A binder for this site must solve two chemical problems at once: covering greasy helical side chains, which offer little directional guidance, and satisfying the charged and polar groups around them. The target was a peptide maturation system acyl carrier-related protein from Clostridium, possibly a single domain of it, and the binder was a nanobody. Every structure and every verdict on binding here came from computation, with no experiment behind it.

Target sequence: MEAILEKTLDKQQVLDKLSEVIERRFNFSVKEISPSWENELILGSKFGFTPRELIYLFFEVQKEFNLRIPQEHILDGSFKTLAGIADSILQVYESEN

Starting nanobody: QVQLQESGGGLVQAGGSLRLSCAASGRTFSIEFMGWFRQAPGKEREFVATILWDDDYTYYTDSVKGRFTISRDNAKNTVYLQMNSLKPDDTAVYYCAATSSLGLGFVGEDFYEYWGQGTQVTVSS

Residues are numbered sequentially along each chain, without an antibody numbering scheme. In the starting model, the nanobody's CDR1 and CDR2 lay along the target's R52 to E60 stretch, with CDR2 and the adjoining framework reaching the loop around target R68. CDR3 covered a hydrophobic patch that included target I55, F58 and I74. Each round made one substitution in the incumbent, the best design up to that point.

## Round 1: Y59->N

The calculation strongly disfavored Y59->N in CDR2. The tyrosine had rested against the target's F58, F59, R68, Q71 and I74 and hydrogen-bonded to the backbone of I69 and Q71. With asparagine, the nanobody could not be placed reliably. A short amide probably could neither cover that surface nor reach the backbone.

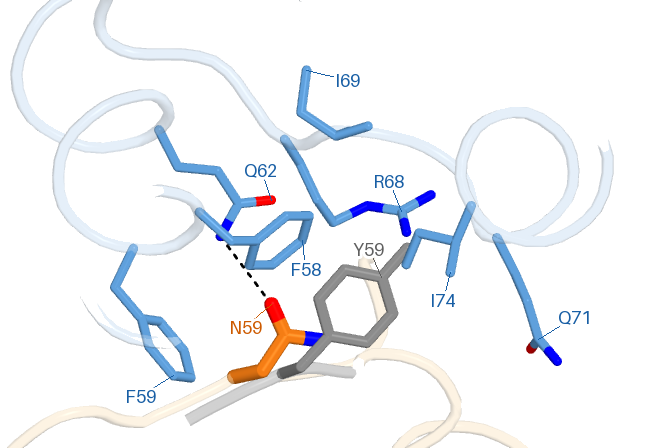
Y59->N near target F58, F59, R68, I69, Q71 and I74, with the old side chain gray, the new one orange and target residues blue. Each close-up shows one of several predicted models, with close polar atoms joined by dashes; the text follows the consensus of the predictions, so the two can differ.

## Round 2: Y57->F

Y57->F, also in CDR2, was disfavored. The tyrosine had leaned on target Y56 and F59 and hydrogen-bonded to E60, whereas the variant had no dependable docking. Since phenylalanine keeps the ring, the hydroxyl seemed to matter, perhaps by suiting this partly polar edge.

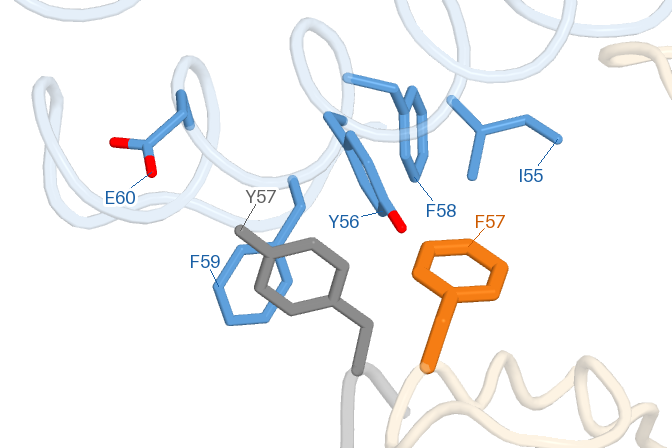
Y57->F beside target Y56, F59 and E60.

## Round 3: Y59->A

Y59->A was disfavored by the calculation, though less heavily than asparagine. Alanine removed both the ring that had met target F58 and I74 and the hydroxyl available to the target backbone, and the binding mode became uncertain. A methyl group presumably left the space unfilled.

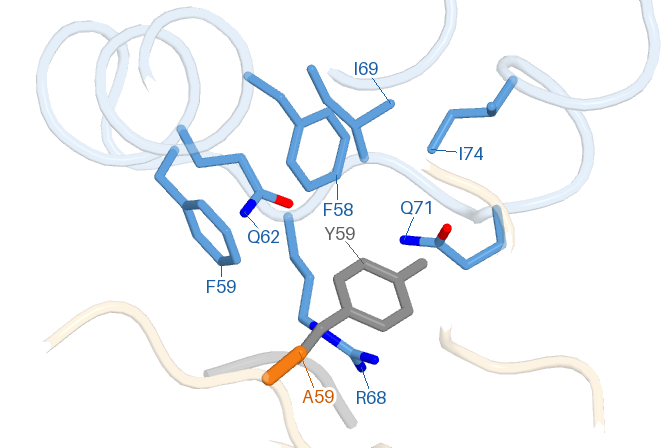
Y59->A among target F58, F59, R68, I69, Q71 and I74.

## Round 4: E32->W

In CDR1, E32->W was heavily disfavored. The glutamate had formed a salt bridge with target R52, and the tryptophan variant yielded no trustworthy complex. Aromatic rings can stack against arginine, but here one apparently could not replace the opposite charge.

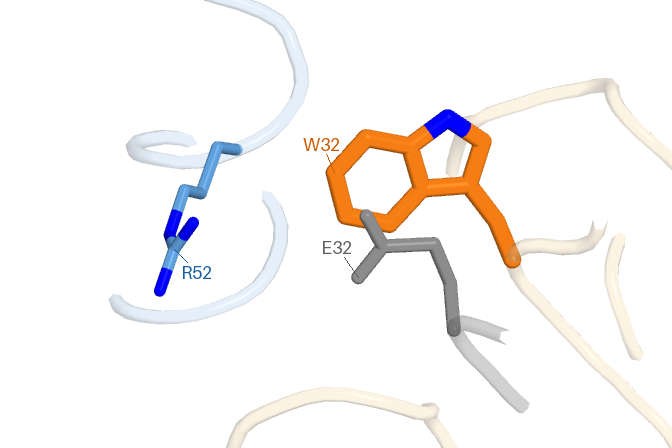
E32->W next to target R52.

## Round 5: E32->Y

The calculation also strongly disfavored E32->Y. The salt bridge to target R52 was again removed, and again the placement was unreliable. The failure of a smaller ring with a hydroxyl reinforced the inference that this position needed its carboxylate.

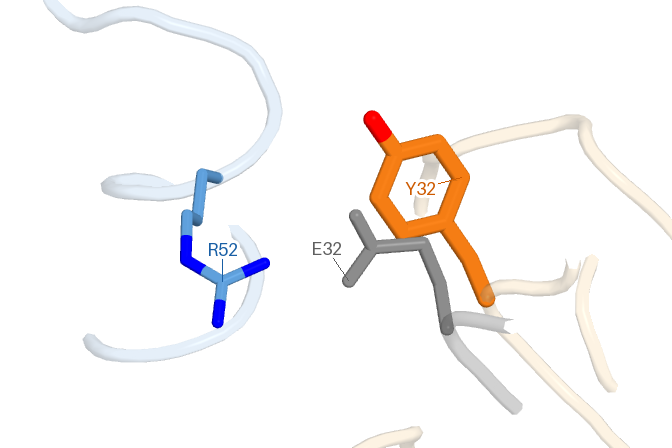
E32->Y next to target R52.

## Round 6: L52->N

L52->N in CDR2 was disfavored by a wide margin. The leucine had lain against target Y56, while the variant found no convincing orientation. Asparagine is similar in size but polar, so it was probably a poor cover for the aromatic ring.

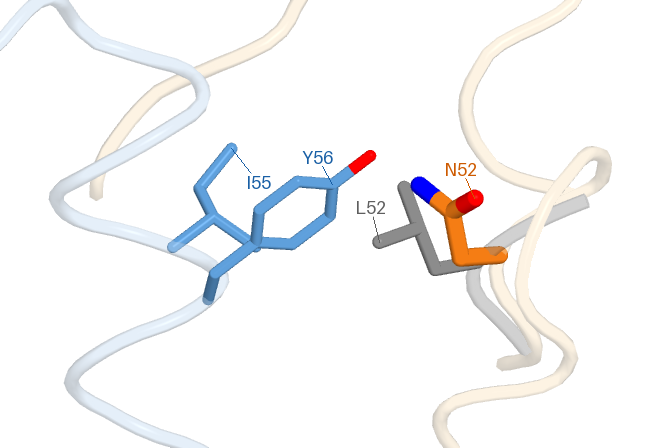
L52->N near target I55 and Y56, with the variant laid onto the earlier design's pose.

## Round 7: E113->D

E113->D in CDR3 was favored by the calculation and was carried forward in the new incumbent. Neither acid made lasting contact with the target. Elsewhere, binder D55 gained a salt bridge with target R52 and binder V107 reached target I74, while binder F106 lost touch with target F59. The shorter side chain may have adjusted the loop, but the contacts did not reveal how.

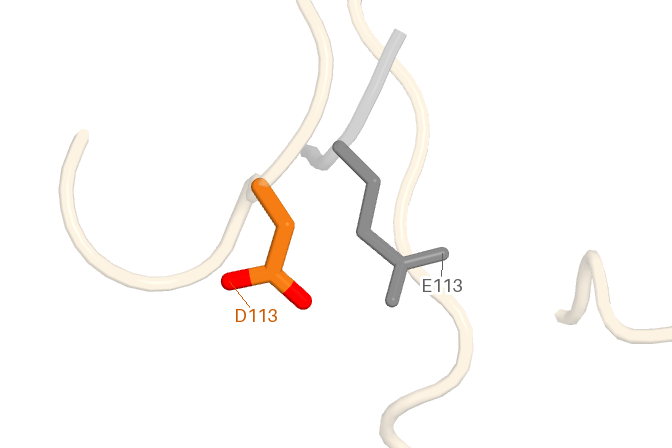
E113->D, with no target residue close enough to be drawn.

## Round 8: L104->A

The calculation strongly disfavored L104->A in CDR3. The leucine had nestled among target L54, I55, F58 and F79, and without it the complex could not be modelled with confidence. Alanine likely left this hydrophobic pocket largely empty.

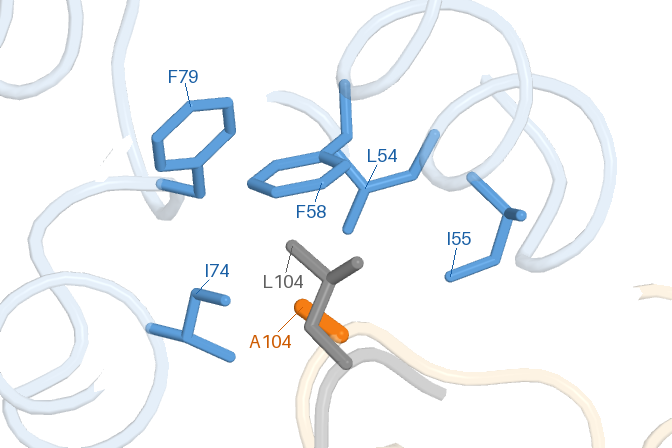
L104->A facing target L54, I55, F58 and F79.

## Round 9: V107->T

V107->T in CDR3 was disfavored. Valine had touched target Q71, I74 and L75, but threonine kept only Q71. The two side chains have nearly the same shape, so the likely cost was putting a hydroxyl where a methyl had met hydrocarbon.

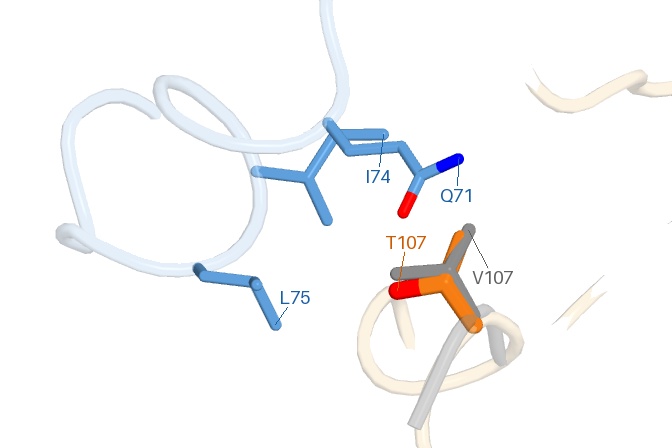
V107->T beside target Q71, I74 and L75.

## Round 10: L104->K

L104->K was heavily disfavored by the calculation. Leucine's fit against target L54, I55, F58 and F79 gave way to an uncertain docking. Burying lysine there would strip water from a charge without offering it a partner, a plausible reason for the loss.

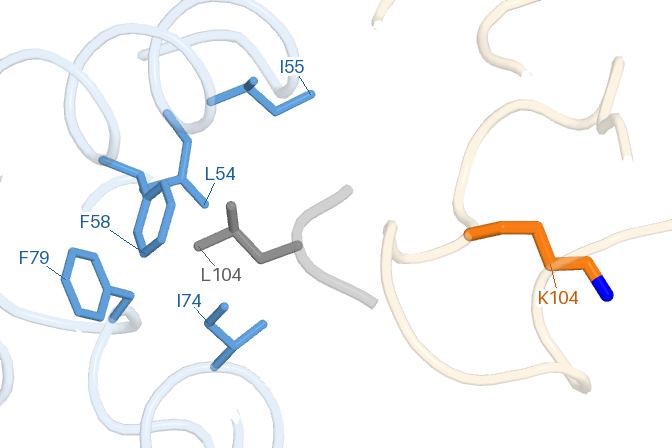
L104->K near target L54, I55, F58 and F79, with the variant laid onto the earlier design's pose.

## Round 11: L104->V

L104->V was disfavored too, though less than alanine or lysine. Valine still met target L54 and I55 but fell short of F58 and F79. Hydrophobicity alone thus seemed insufficient: the pocket also called for leucine's reach.

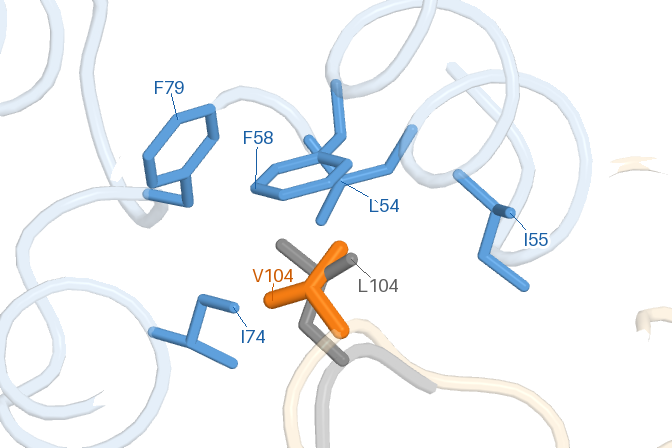
L104->V facing target L54, I55, F58 and F79.

## Round 12: L102->F

The calculation came out strongly against L102->F in CDR3. Leucine had sat against target R52 and I55, and the phenylalanine variant had no well-defined position on the target. The larger, rigid ring may have crowded the helix.

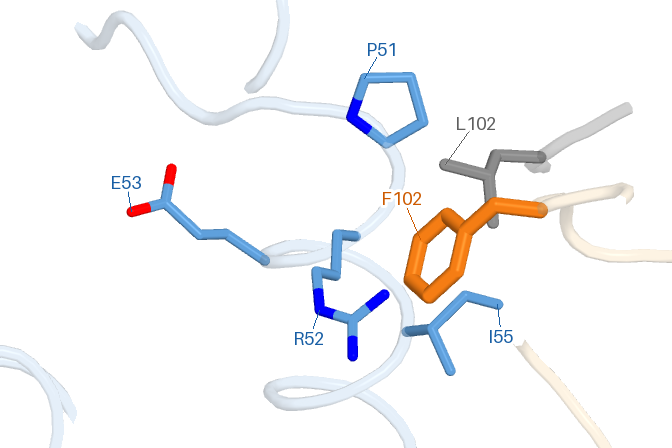
L102->F near target P51, R52, E53 and I55.

## Round 13: E32->P

E32->P was disfavored. Proline made no persistent contact in place of the salt bridge to target R52, and binder L102 also lost contact with that arginine. With small and large replacements now both faring worse, the missing charge was the simplest shared explanation.

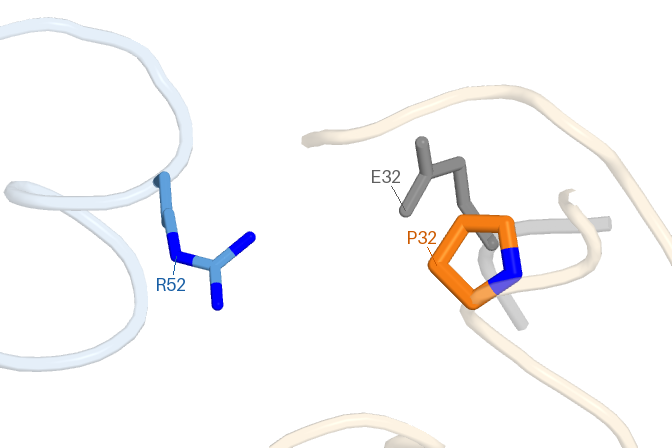
E32->P next to target R52.

## Round 14: G103->F

G103->F in CDR3 was disfavored by a large margin. Glycine had only grazed target I55, and adding a ring left the docking unresolved. There may have been too little room, or the loop may have needed the backbone angles that glycine allows.

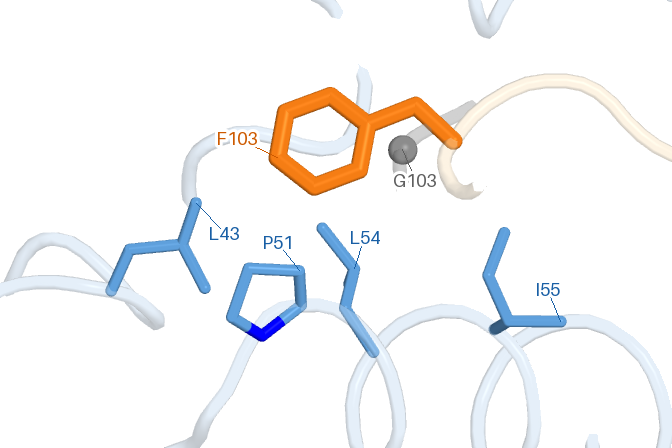
G103->F near target L43, P51, L54 and I55.

## Round 15: Y59->L

The calculation strongly disfavored Y59->L. In the incumbent, tyrosine contacted target F58, R68, Q71 and I74 and hydrogen-bonded to the I69 backbone; leucine merely brushed target F59 and Q62. Binder Y60 also lost its backbone hydrogen bond to target R68, and binder F106 parted from target I74. Taken with asparagine and alanine, this suggested a need for tyrosine's combination of length, ring and hydroxyl.

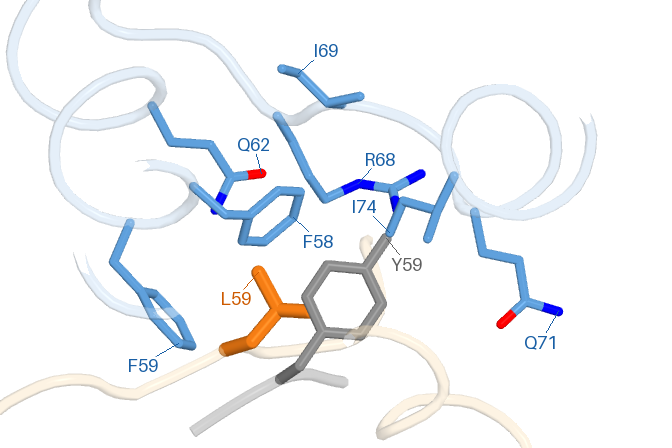
Y59->L among target F58, F59, Q62, R68, I69, Q71 and I74.

## Round 16: G108->S

G108->S in CDR3 was favored, and the new incumbent carried it alongside D113. Glycine had made no regular contact, while serine lightly touched target L75. The positive charge of binder K65 also no longer sat close to that of target R68. Reduced repulsion or a less flexible loop could have helped, since the new contact seemed too slight to explain the gain.

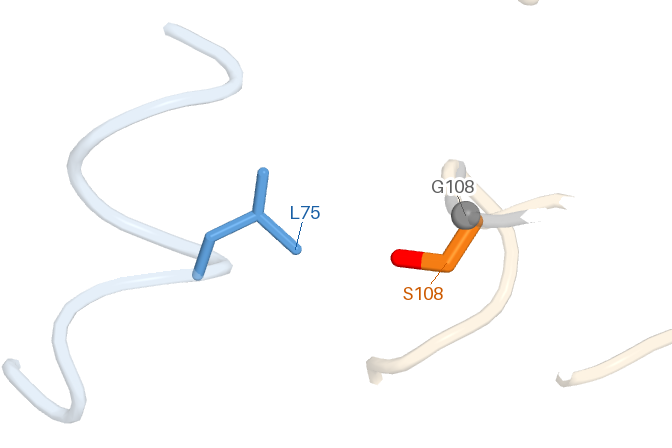
G108->S beside target L75.

## Round 17: E32->P

Tried on the updated incumbent, E32->P was strongly disfavored by the calculation. The salt bridge to target R52 disappeared and the nanobody shifted. Binder L52 gained contact with target I55, but binder D55 lost its own salt bridge to R52 and its packing against target Y56, and binder Y59 lost a hydrogen bond to target R68. The glutamate therefore appeared to help hold the wider interface in register.

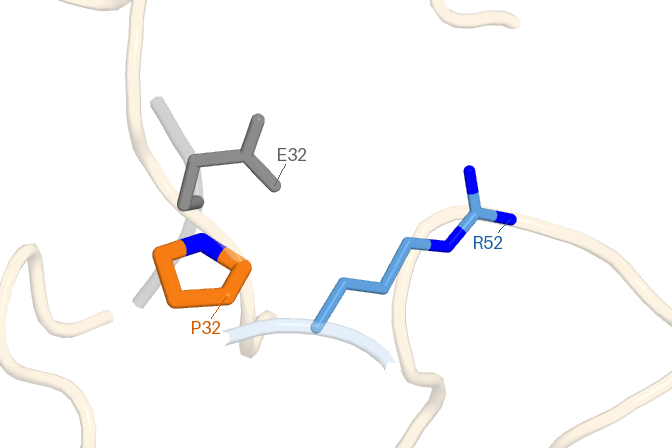
E32->P next to target R52.

## Round 18: L104->F

L104->F was heavily disfavored. Where leucine had fitted among target L54, I55, F58 and F79, phenylalanine gave no credible complex. Smaller, charged and now larger residues had all fared worse, implying a pocket selective for shape as well as hydrophobicity.

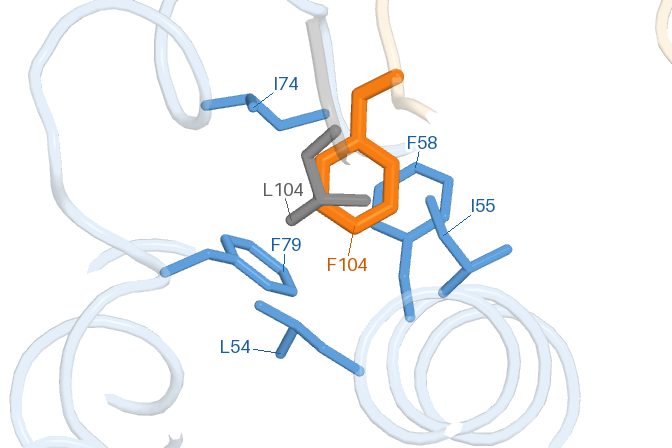
L104->F facing target L54, I55, F58 and F79.

## Round 19: V107->L

The calculation strongly disfavored V107->L. Leucine retained valine's contacts with target Q71, I74 and L75, yet binder D55 lost its salt bridge to target R52 and binder L102 lost contact with target I55. The extra bulk may have disturbed how the nanobody sat, showing how a substitution can keep its local contacts while costing distant ones.

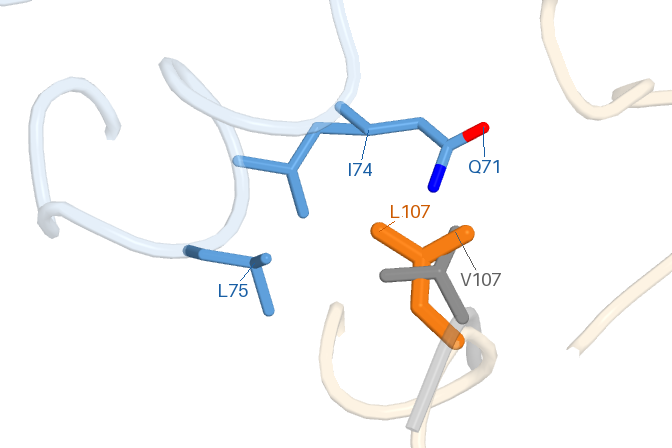
V107->L beside target Q71, I74 and L75.

## The resulting design

The best design overall was the incumbent from round 16, carrying E113->D and G108->S. The calculation strongly favored it over the start, although its predicted interface was only moderately confident.

Final nanobody: QVQLQESGGGLVQAGGSLRLSCAASGRTFSIEFMGWFRQAPGKEREFVATILWDDDYTYYTDSVKGRFTISRDNAKNTVYLQMNSLKPDDTAVYYCAATSSLGLGFVSEDFYDYWGQGTQVTVSS

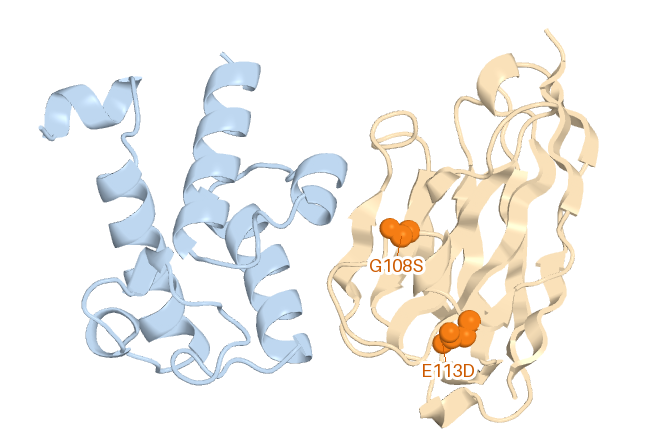
The whole final complex, with the target pale blue, the binder pale orange and the side chains that differ from the start as orange spheres.

## What the target asks of a binder

The predictions favored closely sized aliphatic side chains in CDR3: L104 in the pocket of target L54, I55, F58 and F79, L102 against target R52 and I55, and V107 against target Q71, I74 and L75. They favored glutamate at binder position 32, which together with binder D55 paired with target R52. In CDR2 they favored a nonpolar L52 against target Y56, and tyrosines at 57 and 59, the latter joining ring packing to hydrogen bonds with the target backbone. Binder F33, F106 and the framework contacts with target R68 and Q71 completed the modelled interface but were never varied.

The changes to avoid, by these predictions, were removing the charge at 32, replacing either tyrosine, putting polar groups at 52, 104 or 107, shrinking 104, and adding bulk at 102, 103, 104 or 107. The predicted gains came from small CDR3 changes at or beyond the rim of the interface, which left its central side chains intact.